The target is a NIPSNAP domain-containing protein from Burkholderia. The site in question spans several of its strands, neighbouring helices and a short stretch of loop.

Target sequence: MFIEHRTYTIRPGKTLEYLDLYGRLGWPAHSEHSVCKGHYYSDVGQLCRVVSMWEYESLEDRAKRGAALRADPRWQEVIPQIASLVTDIQSNLLLPSSFWEETRK

The starting binder is a nanobody: EVQLVESGGGLVQAGGSLRLSCAASGSISFREERRWYRQAPGKQRELVASIELTGYIEYVDSVKGRFTISRDNAENTLYLQMNSLKPEDTAVYYCWDRPVFSVPPGYWGQGTQVTVSS

Predicted structure:
């Protein structure tokens, strides 16, 4: 099990537009195919950042869920609109700390 | 639309080296994953190497230690450095690109021939 931590940089002044668009049109498809562990945006500090964390069982599970999302007509329709608002993407694969994993269950 | 063009193939003697390049045309978008594939005559196309947005790299076992996948700073060009080439590396080599914001499953290049003589 691992977490994919994605950070999107949003076009200045467009963060709330991004969140409204993604929340209404993208989130239903994305959340059906993948397990979100958190979705946040910056309000203080480095602005124009949207951060999300996605849980996968394995790299194979991540590939399978990614393919299912890309095949979803809802996702295909909204992606061009989202893409126009994003100016940078970073992604990291993270392992849970053993003490955290035990605390969580 | 993304168009991929491979170059750097050719004829080389066993033990030699080649460097393949794959140039992408069109507007730069974020790339989720890029790959090299190869197809020998009469065989199925097989994955050779991949590099992801995260920096994660995979190789097929038969090329580990001999081939190196890399990309430039602008991420418009993908490379495959092939060292210690063997006759069994003879194939048409293809690049493949999947952008982050892509409706198609991915884009294929037209391929470049690599021939390794004994």
């Amino acid at each position: 099990m691992f977490i994919e931590h994605r950070t999107y940089t949003i076009r200045p002044g467009k963060t709330l537009e991004y969140l409204d668009l993604y929340g209404r049109l993208g989130w239903p498809a994305h959340s059906e195919h993948s397990v979100c562990k958190g979705h946040y945006y910056s309000d203080v500090g480095q602005l124009c950042r949207v951060v999300s964390m996605w849980e996968y069982e394995s790299l194979e599970d991540r590939a399978k869920r990614g393919a299912a999302l890309r095949a979803d007509p809802r996702w295909q329709e909204v992606i061009p609109q989202i893409a126009s608002l994003v100016t940078d993407i970073q992604s990291n694969l993270l392992l849970p700390s053993s003490f955290w994993e035990e605390t969580r269950k | 639309e993304v168009q991929l063009v491979e170059s750097g193939g050719g004829l080389v003697q066993a033990g030699g080296s080649l460097r393949l390049s794959c140039a992408a045309s069109g507007s730069i978008s974020f790339r989720e994953e890029r790959r090299w594939y190869r197809q020998a005559p009469g065989k199925q196309r097989e994955l050779v190497a991949s590099i992801e947005l995260t920096g994660y790299i995979e190789y097929v076992d038969s090329v580990k230690g001999r081939f190196t996948i890399s990309r430039d700073n602008a991420e418009n060009t993908l490379y495959l450095q092939m060292n210690s080439l063997k006759p069994e590396d003879t194939a048409v080599y293809y690049c493949w690109d999947r952008p982050v914001f892509s409706v198609p499953p991915g884009y294929w290049g037209q391929g470049t021939q690599v021939t390794v003589s004994s």

All structures here are computed, and every verdict on binding comes from a prediction about the interface, with nothing measured. Residues are numbered sequentially along each chain, not by an antibody scheme. Each trial changes the parent sequence, the best design so far, in its binding loops (CDR1, CDR2 and CDR3).

## Trial 1: Glu52 and Ser102

Problem: The binder's Glu52 forms a salt bridge with the target's Arg62, while Ser102 only grazes the target's Ile79. What happens with aspartate in place of Glu52 and asparagine in place of Ser102?

Solution: The variant ranks far worse, and it cannot be placed reliably on the target. Aspartate may be too short to reach Arg62, but either change could be responsible.

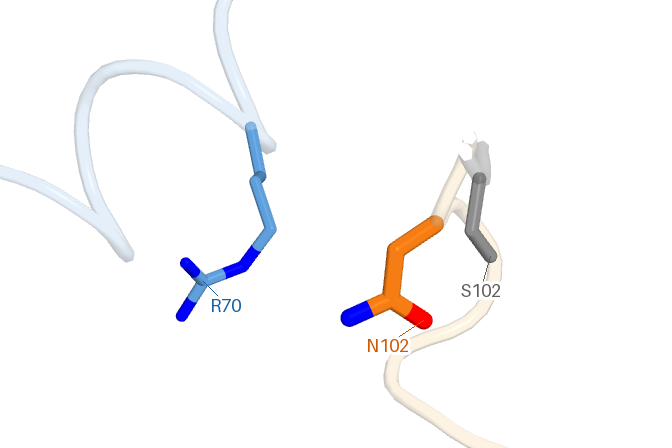
Asparagine in place of Ser102, overlaid on the parent's pose with target Arg70; old side chains are gray, new ones orange and target residues blue. In every panel, a dashed line is a polar contact in that particular model; only those that persist from model to model count as bonds in the text.

## Trial 2: Phe101

Problem: Phe101 in CDR3 rests against the target's Ile79, Ile82, Ala83, Val86 and Ile89. How does histidine fare in its place?

Solution: It comes out far behind in the prediction, with no dependable binding geometry. A smaller, more polar ring is probably a poor match for this hydrophobic patch.

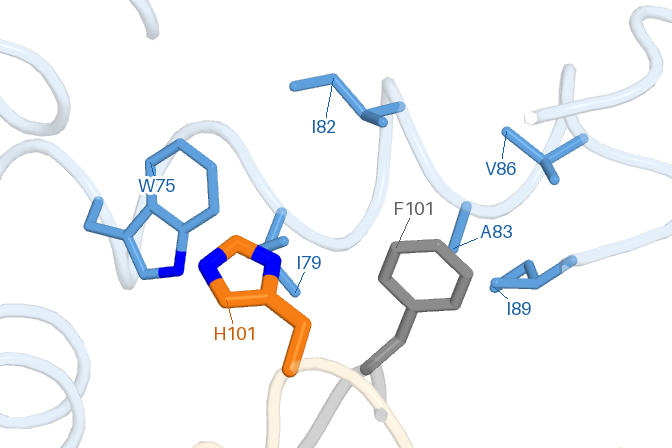
Histidine in place of Phe101, overlaid on the parent's pose with target Ile79, Ile82, Ala83, Val86 and Ile89.

## Trial 3: Phe30 and Glu32

Problem: In CDR1, Phe30 lies along the target's Val86, Thr87, Asp88 and Ile89. Glu32 forms salt bridges with target Arg6 and Arg62, close to the like-charged Glu4. What about threonine in place of Phe30 and glutamine in place of Glu32?

Solution: This pair ranks far worse and leaves the binder's position uncertain. Losing the broad ring, the negative charge or both could explain it.

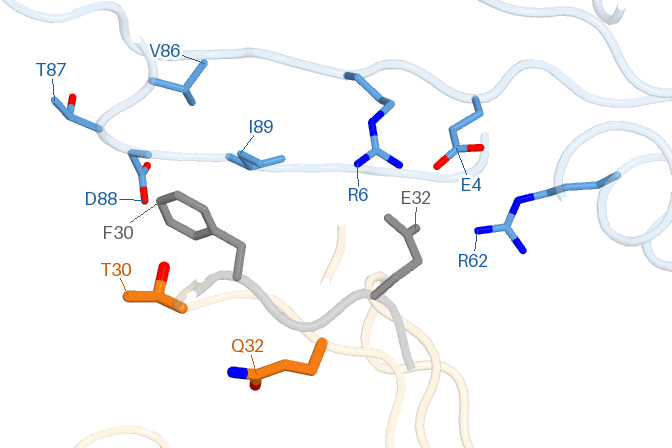
Thr30 and Gln32 overlaid on the parent's pose, with target Glu4, Arg6, Arg62 and Val86 through Ile89.

## Trial 4: Arg98 and Val100

Problem: In CDR3, Arg98 touches the target's Arg70 despite their shared positive charge, and Val100 touches target Ile89. What follows from aspartate in place of Arg98 and alanine in place of Val100?

Solution: The design falls far behind in the prediction, and no trustworthy arrangement emerges. An acid might seem suited to Arg70, but alanine also removes hydrophobic bulk beside Ile89, and the effects cannot be separated.

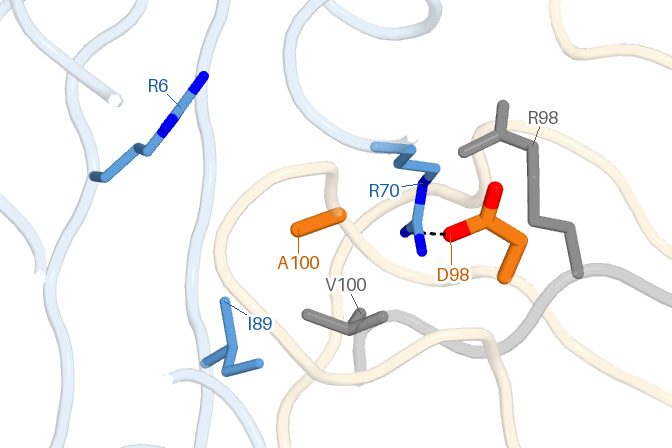
Aspartate in place of Arg98 and alanine in place of Val100, with target Arg6, Arg70 and Ile89.

## Trial 5: Thr54

Problem: Thr54 in CDR2 sits against Ser91 and Leu93 on a target strand. What does serine in its place do?

Solution: Serine ranks better and joins the parent sequence. It touches the same residues, so the contacts do not explain the gain. Shedding a methyl group may ease the fit against the strand.

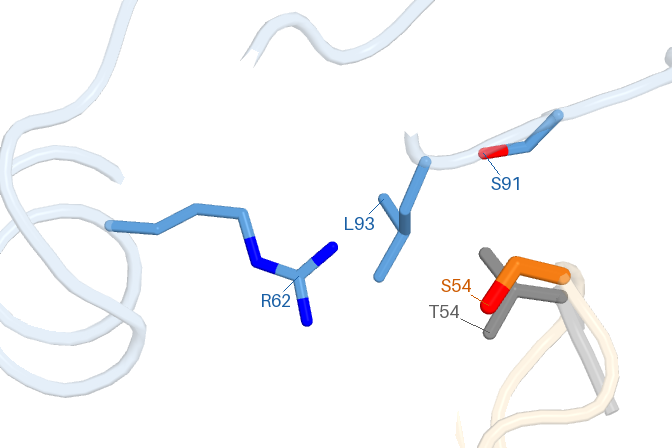
Serine in place of Thr54, with target Arg62, Ser91 and Leu93.

## Trial 6: Phe30 and Glu32

Problem: Phe30 still covers target Val86 through Ile89, and Glu32 pairs with target Arg6 near Glu4. How do histidine in place of Phe30 and asparagine in place of Glu32 compare?

Solution: They rank far worse, without a reliable placement. As in trial 3, a hydrophobic side chain and a charge disappear together, suggesting that at least one is important.

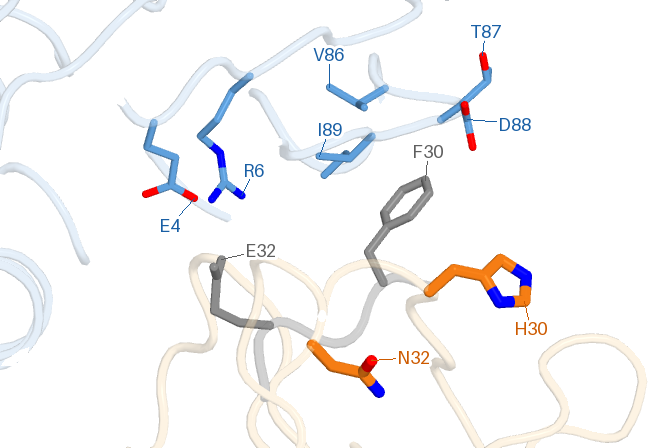
His30 and Asn32 overlaid on the parent's pose, with target Glu4, Arg6 and Val86 through Ile89.

## Trial 7: Pro99 and Val103

Problem: In CDR3, Pro99 makes no lasting contact with the target, while Val103 meets Gln76 on a target helix. What happens with leucine in place of Pro99 and threonine in place of Val103?

Solution: The variant comes out ahead in the prediction, and both changes carry forward. Leu99 likewise has no consistent partner, and Thr103 stays against Gln76. Threonine may suit that polar neighbour, or removing proline may relax the loop.

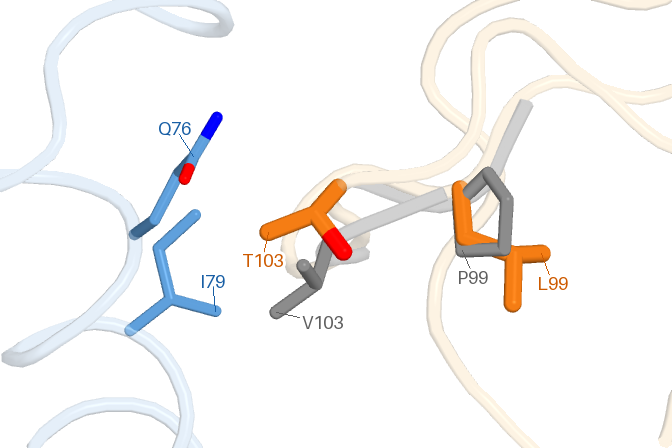
Leucine in place of Pro99 and threonine in place of Val103, with target Gln76 and Ile79.

## Trial 8: Phe30 and Thr103

Problem: Phe30 spans target Val86 through Ile89, and Thr103 touches target Gln76. What is the effect of tryptophan in place of Phe30 and valine in place of Thr103?

Solution: The result ranks worse. Trp30 keeps Asp88 and Ile89 but loses Val86 and Thr87, while Val103 still meets Gln76. The larger ring may fit less well, though losing threonine's hydroxyl could also matter.

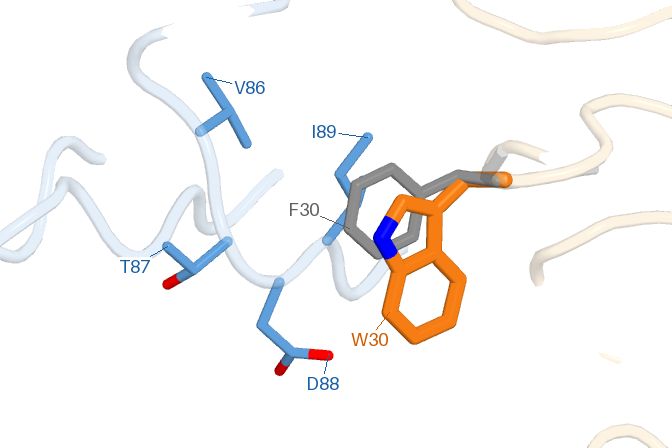
Tryptophan in place of Phe30, with target Val86, Thr87, Asp88 and Ile89.

## Trial 9: Leu53 and Thr103

Problem: Leu53 in CDR2 contacts target Ile89 and Ser91, and Thr103 contacts target Gln76. What about tyrosine in place of Leu53 and isoleucine in place of Thr103?

Solution: This variant comes out behind in the prediction. Tyr53 hydrogen-bonds to the Ser91 backbone but leaves Ile89, and Ile103 moves to target Ile79 and Pro80. The whole binder shifts, with Phe30 trading target Val86, Thr87 and Asp88 for Ser91. Glu32 gains a salt bridge to target Arg62 and Glu52 reaches target Ala63, but the new contacts apparently do not repay the lost packing.

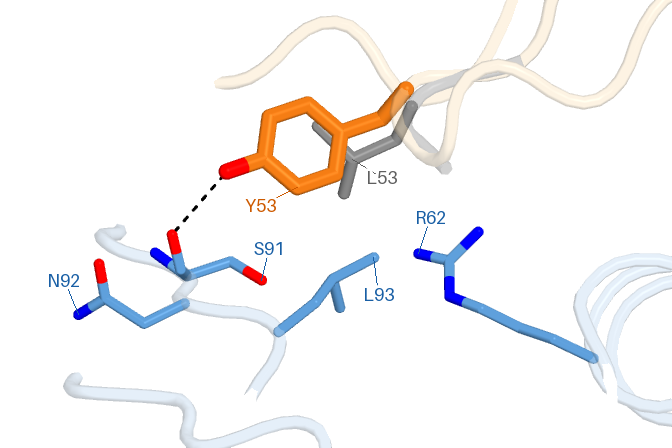
Tyrosine in place of Leu53, with the parent overlaid on the new pose and target Arg62, Ser91, Asn92 and Leu93.

## Trial 10: Arg98 and Phe101

Problem: Arg98 lies against target Arg70, and Phe101 now touches target Tyr8 as well as its hydrophobic patch. How do histidine in place of Arg98 and glutamine in place of Phe101 fare?

Solution: They rank far worse, and the modelled complex is unreliable. Given trial 2, polar glutamine in the patch is the likelier cause, although His98 is not tested alone.

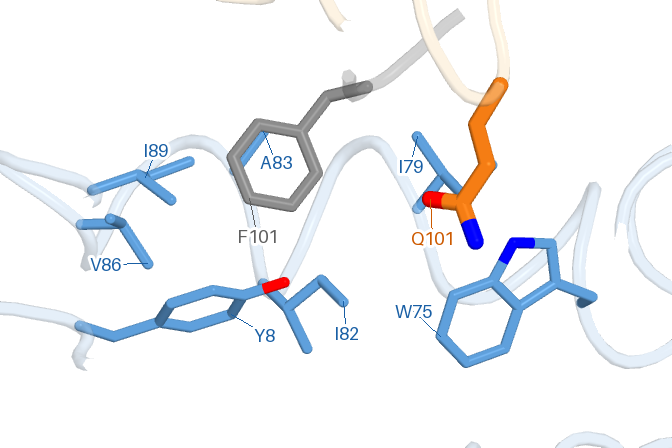
Glutamine in place of Phe101, overlaid on the parent's pose with target Tyr8, Ile79, Ile82, Val86 and Ile89.

## Trial 11: Val100

Problem: Val100 leans on the target's Ile89. What does isoleucine, one carbon larger, do in its place?

Solution: It lands far behind in the prediction. Ile100 still touches Ile89, but neighbouring Phe101 loses target Tyr8. The added bulk may keep that ring from settling fully into place.

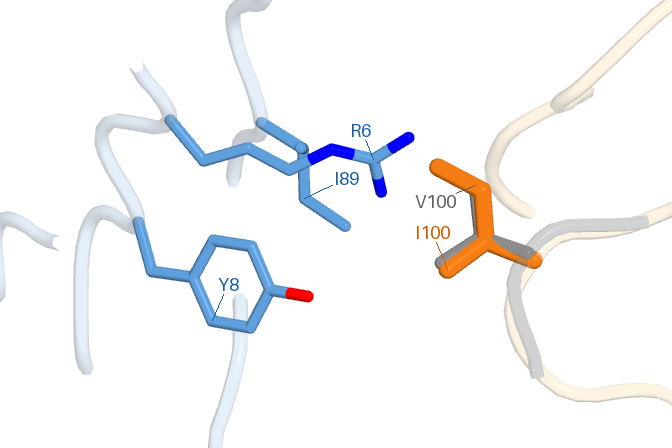
Isoleucine in place of Val100, with target Arg6, Tyr8 and Ile89.

## Trial 12: Phe101

Problem: Phe101 sits among target Tyr8, Ile79, Ile82, Ala83, Val86 and Ile89. How does tyrosine in its place compare?

Solution: Tyrosine ranks far worse. It retains Ile79, Ala83 and Ile89 but loses Tyr8, Ile82 and Val86. This largely nonpolar pocket probably cannot accommodate the extra hydroxyl.

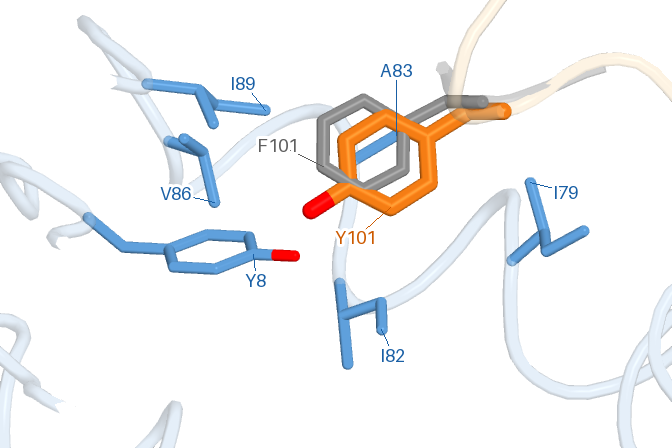
Tyrosine in place of Phe101, with target Tyr8, Ile79, Ile82, Ala83, Val86 and Ile89.

## Trial 13: Glu52 and Tyr56

Problem: In CDR2, Glu52 pairs with target Arg62, and Tyr56 lies against target Leu59 and Leu93. What happens with phenylalanine in place of Glu52 and leucine in place of Tyr56?

Solution: The pair comes out ahead in the prediction and enters the parent sequence. Phe52 meets Leu59, as does the binder's Glu58, and Leu56 keeps both leucines. Arg62 now pairs with the binder's Glu32. Hydrophobic packing around Leu59 plausibly improves while the arginine still has a partner.

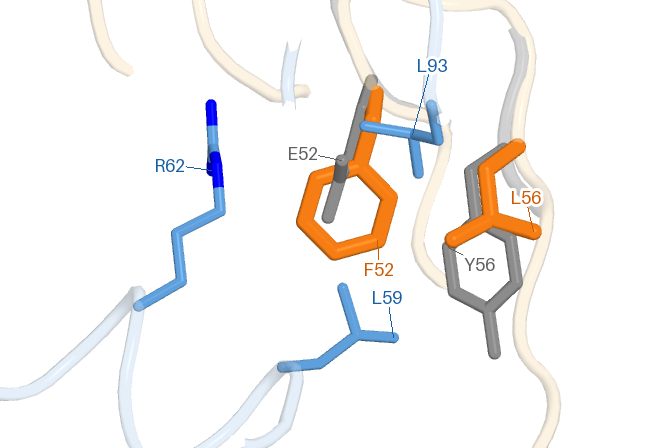
Phenylalanine in place of Glu52 and leucine in place of Tyr56, with target Leu59, Arg62 and Leu93.

## Trial 14: Ser54

Problem: Ser54 touches target Ser91 and Leu93. With its CDR2 neighbours changed, what does threonine in place of Ser54 do?

Solution: Threonine ranks worse, even though it keeps both contacts and adds target Asn92. This agrees with trial 5 and suggests that the smaller side chain fits more comfortably.

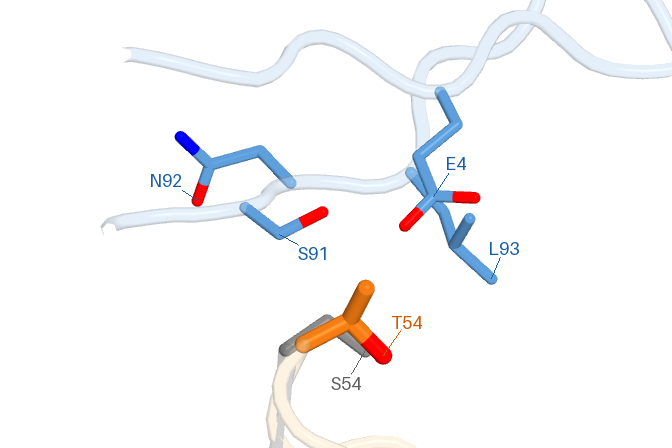
Threonine in place of Ser54, with target Glu4, Ser91, Asn92 and Leu93.

## Trial 15: Leu56 and Phe101

Problem: Leu56 contacts target Leu59 and Leu93, while Phe101 occupies the hydrophobic pocket. What about phenylalanine in place of Leu56 and leucine in place of Phe101?

Solution: The exchange puts the design far behind in the prediction. Phe56 keeps both leucines, but Leu101 loses target Tyr8, Ile82 and Ile89. Phe30 also loses target Val86, and Ser54 loses Leu93. Leucine probably underfills the pocket, though Phe56 may contribute.

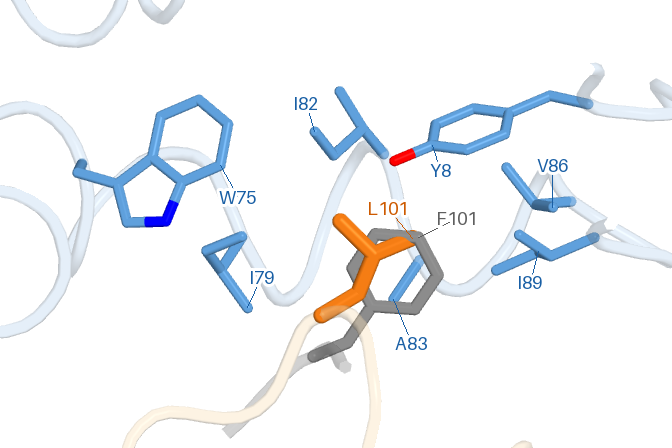
Leucine in place of Phe101, with target Tyr8, Ile79, Ile82, Ala83, Val86 and Ile89.

## Trial 16: Arg98 and Leu99

Problem: Arg98 remains against the like-charged target Arg70, and Leu99 has no stable target contact. What follows from leucine in place of Arg98 and phenylalanine in place of Leu99?

Solution: The design ranks better, and both changes are kept. Leu98 rests against Arg70, and Phe99 makes a backbone hydrogen bond with that residue. Relief of charge repulsion and the new bond could each help.

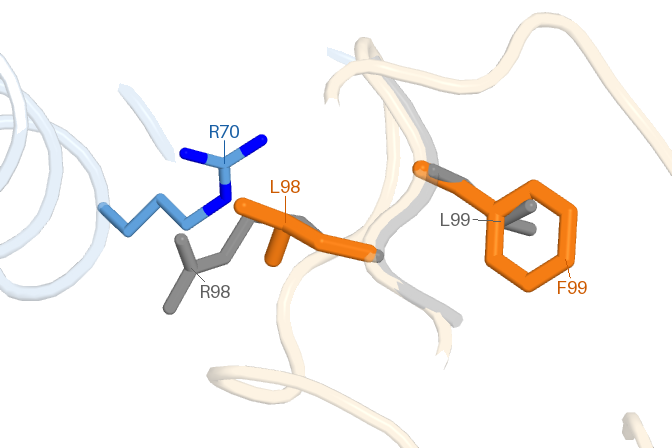
Leucine in place of Arg98 and phenylalanine in place of Leu99, with target Arg70.

## What this target wants

The best design is that of trial 16, which ranks far better than the start and has a confidently predicted interface. It carries the changes Phe52, Ser54, Leu56, Leu98, Phe99 and Thr103.

Final sequence: EVQLVESGGGLVQAGGSLRLSCAASGSISFREERRWYRQAPGKQRELVASIFLSGLIEYVDSVKGRFTISRDNAENTLYLQMNSLKPEDTAVYYCWDLFVFSTPPGYWGQGTQVTVSS

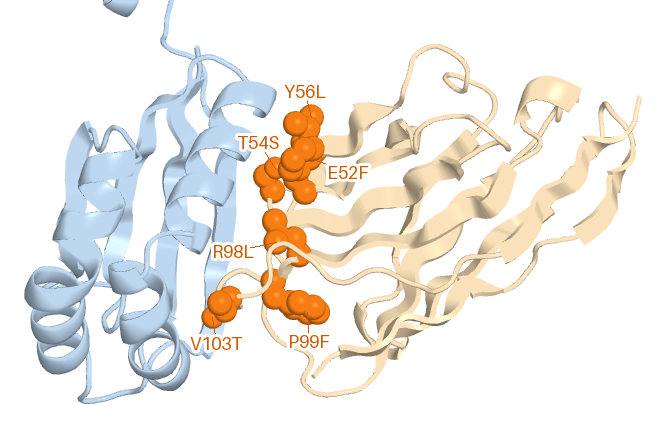
The final complex, with the target pale blue, the binder pale orange and side chains that differ from the start as orange spheres.

The predictions favor phenylalanine at binder position 101, in the pocket lined by target Tyr8, Ile79, Ile82, Ala83, Val86 and Ile89, with valine beside it at 100. In CDR1, they favor keeping Phe30 along target Val86 through Ile89 and Glu32 paired with target Arg6 and Arg62, although neither is changed alone.

In CDR2, they favor a small serine at 54 and hydrophobic side chains around it: Leu53 against target Ile89 and Ser91, and Phe52 and Leu56 against target Leu59. In CDR3, the preferred combination puts uncharged Leu98 and Phe99 by target Arg70, and Thr103 by target Gln76. Except for Ser54, these preferences rest on paired changes.

The predictions argue against polar or smaller side chains at 101, extra bulk at 54 or 100, and giving up Phe30 and Glu32 together. At this site, even one added methyl or hydroxyl group can set a design far back.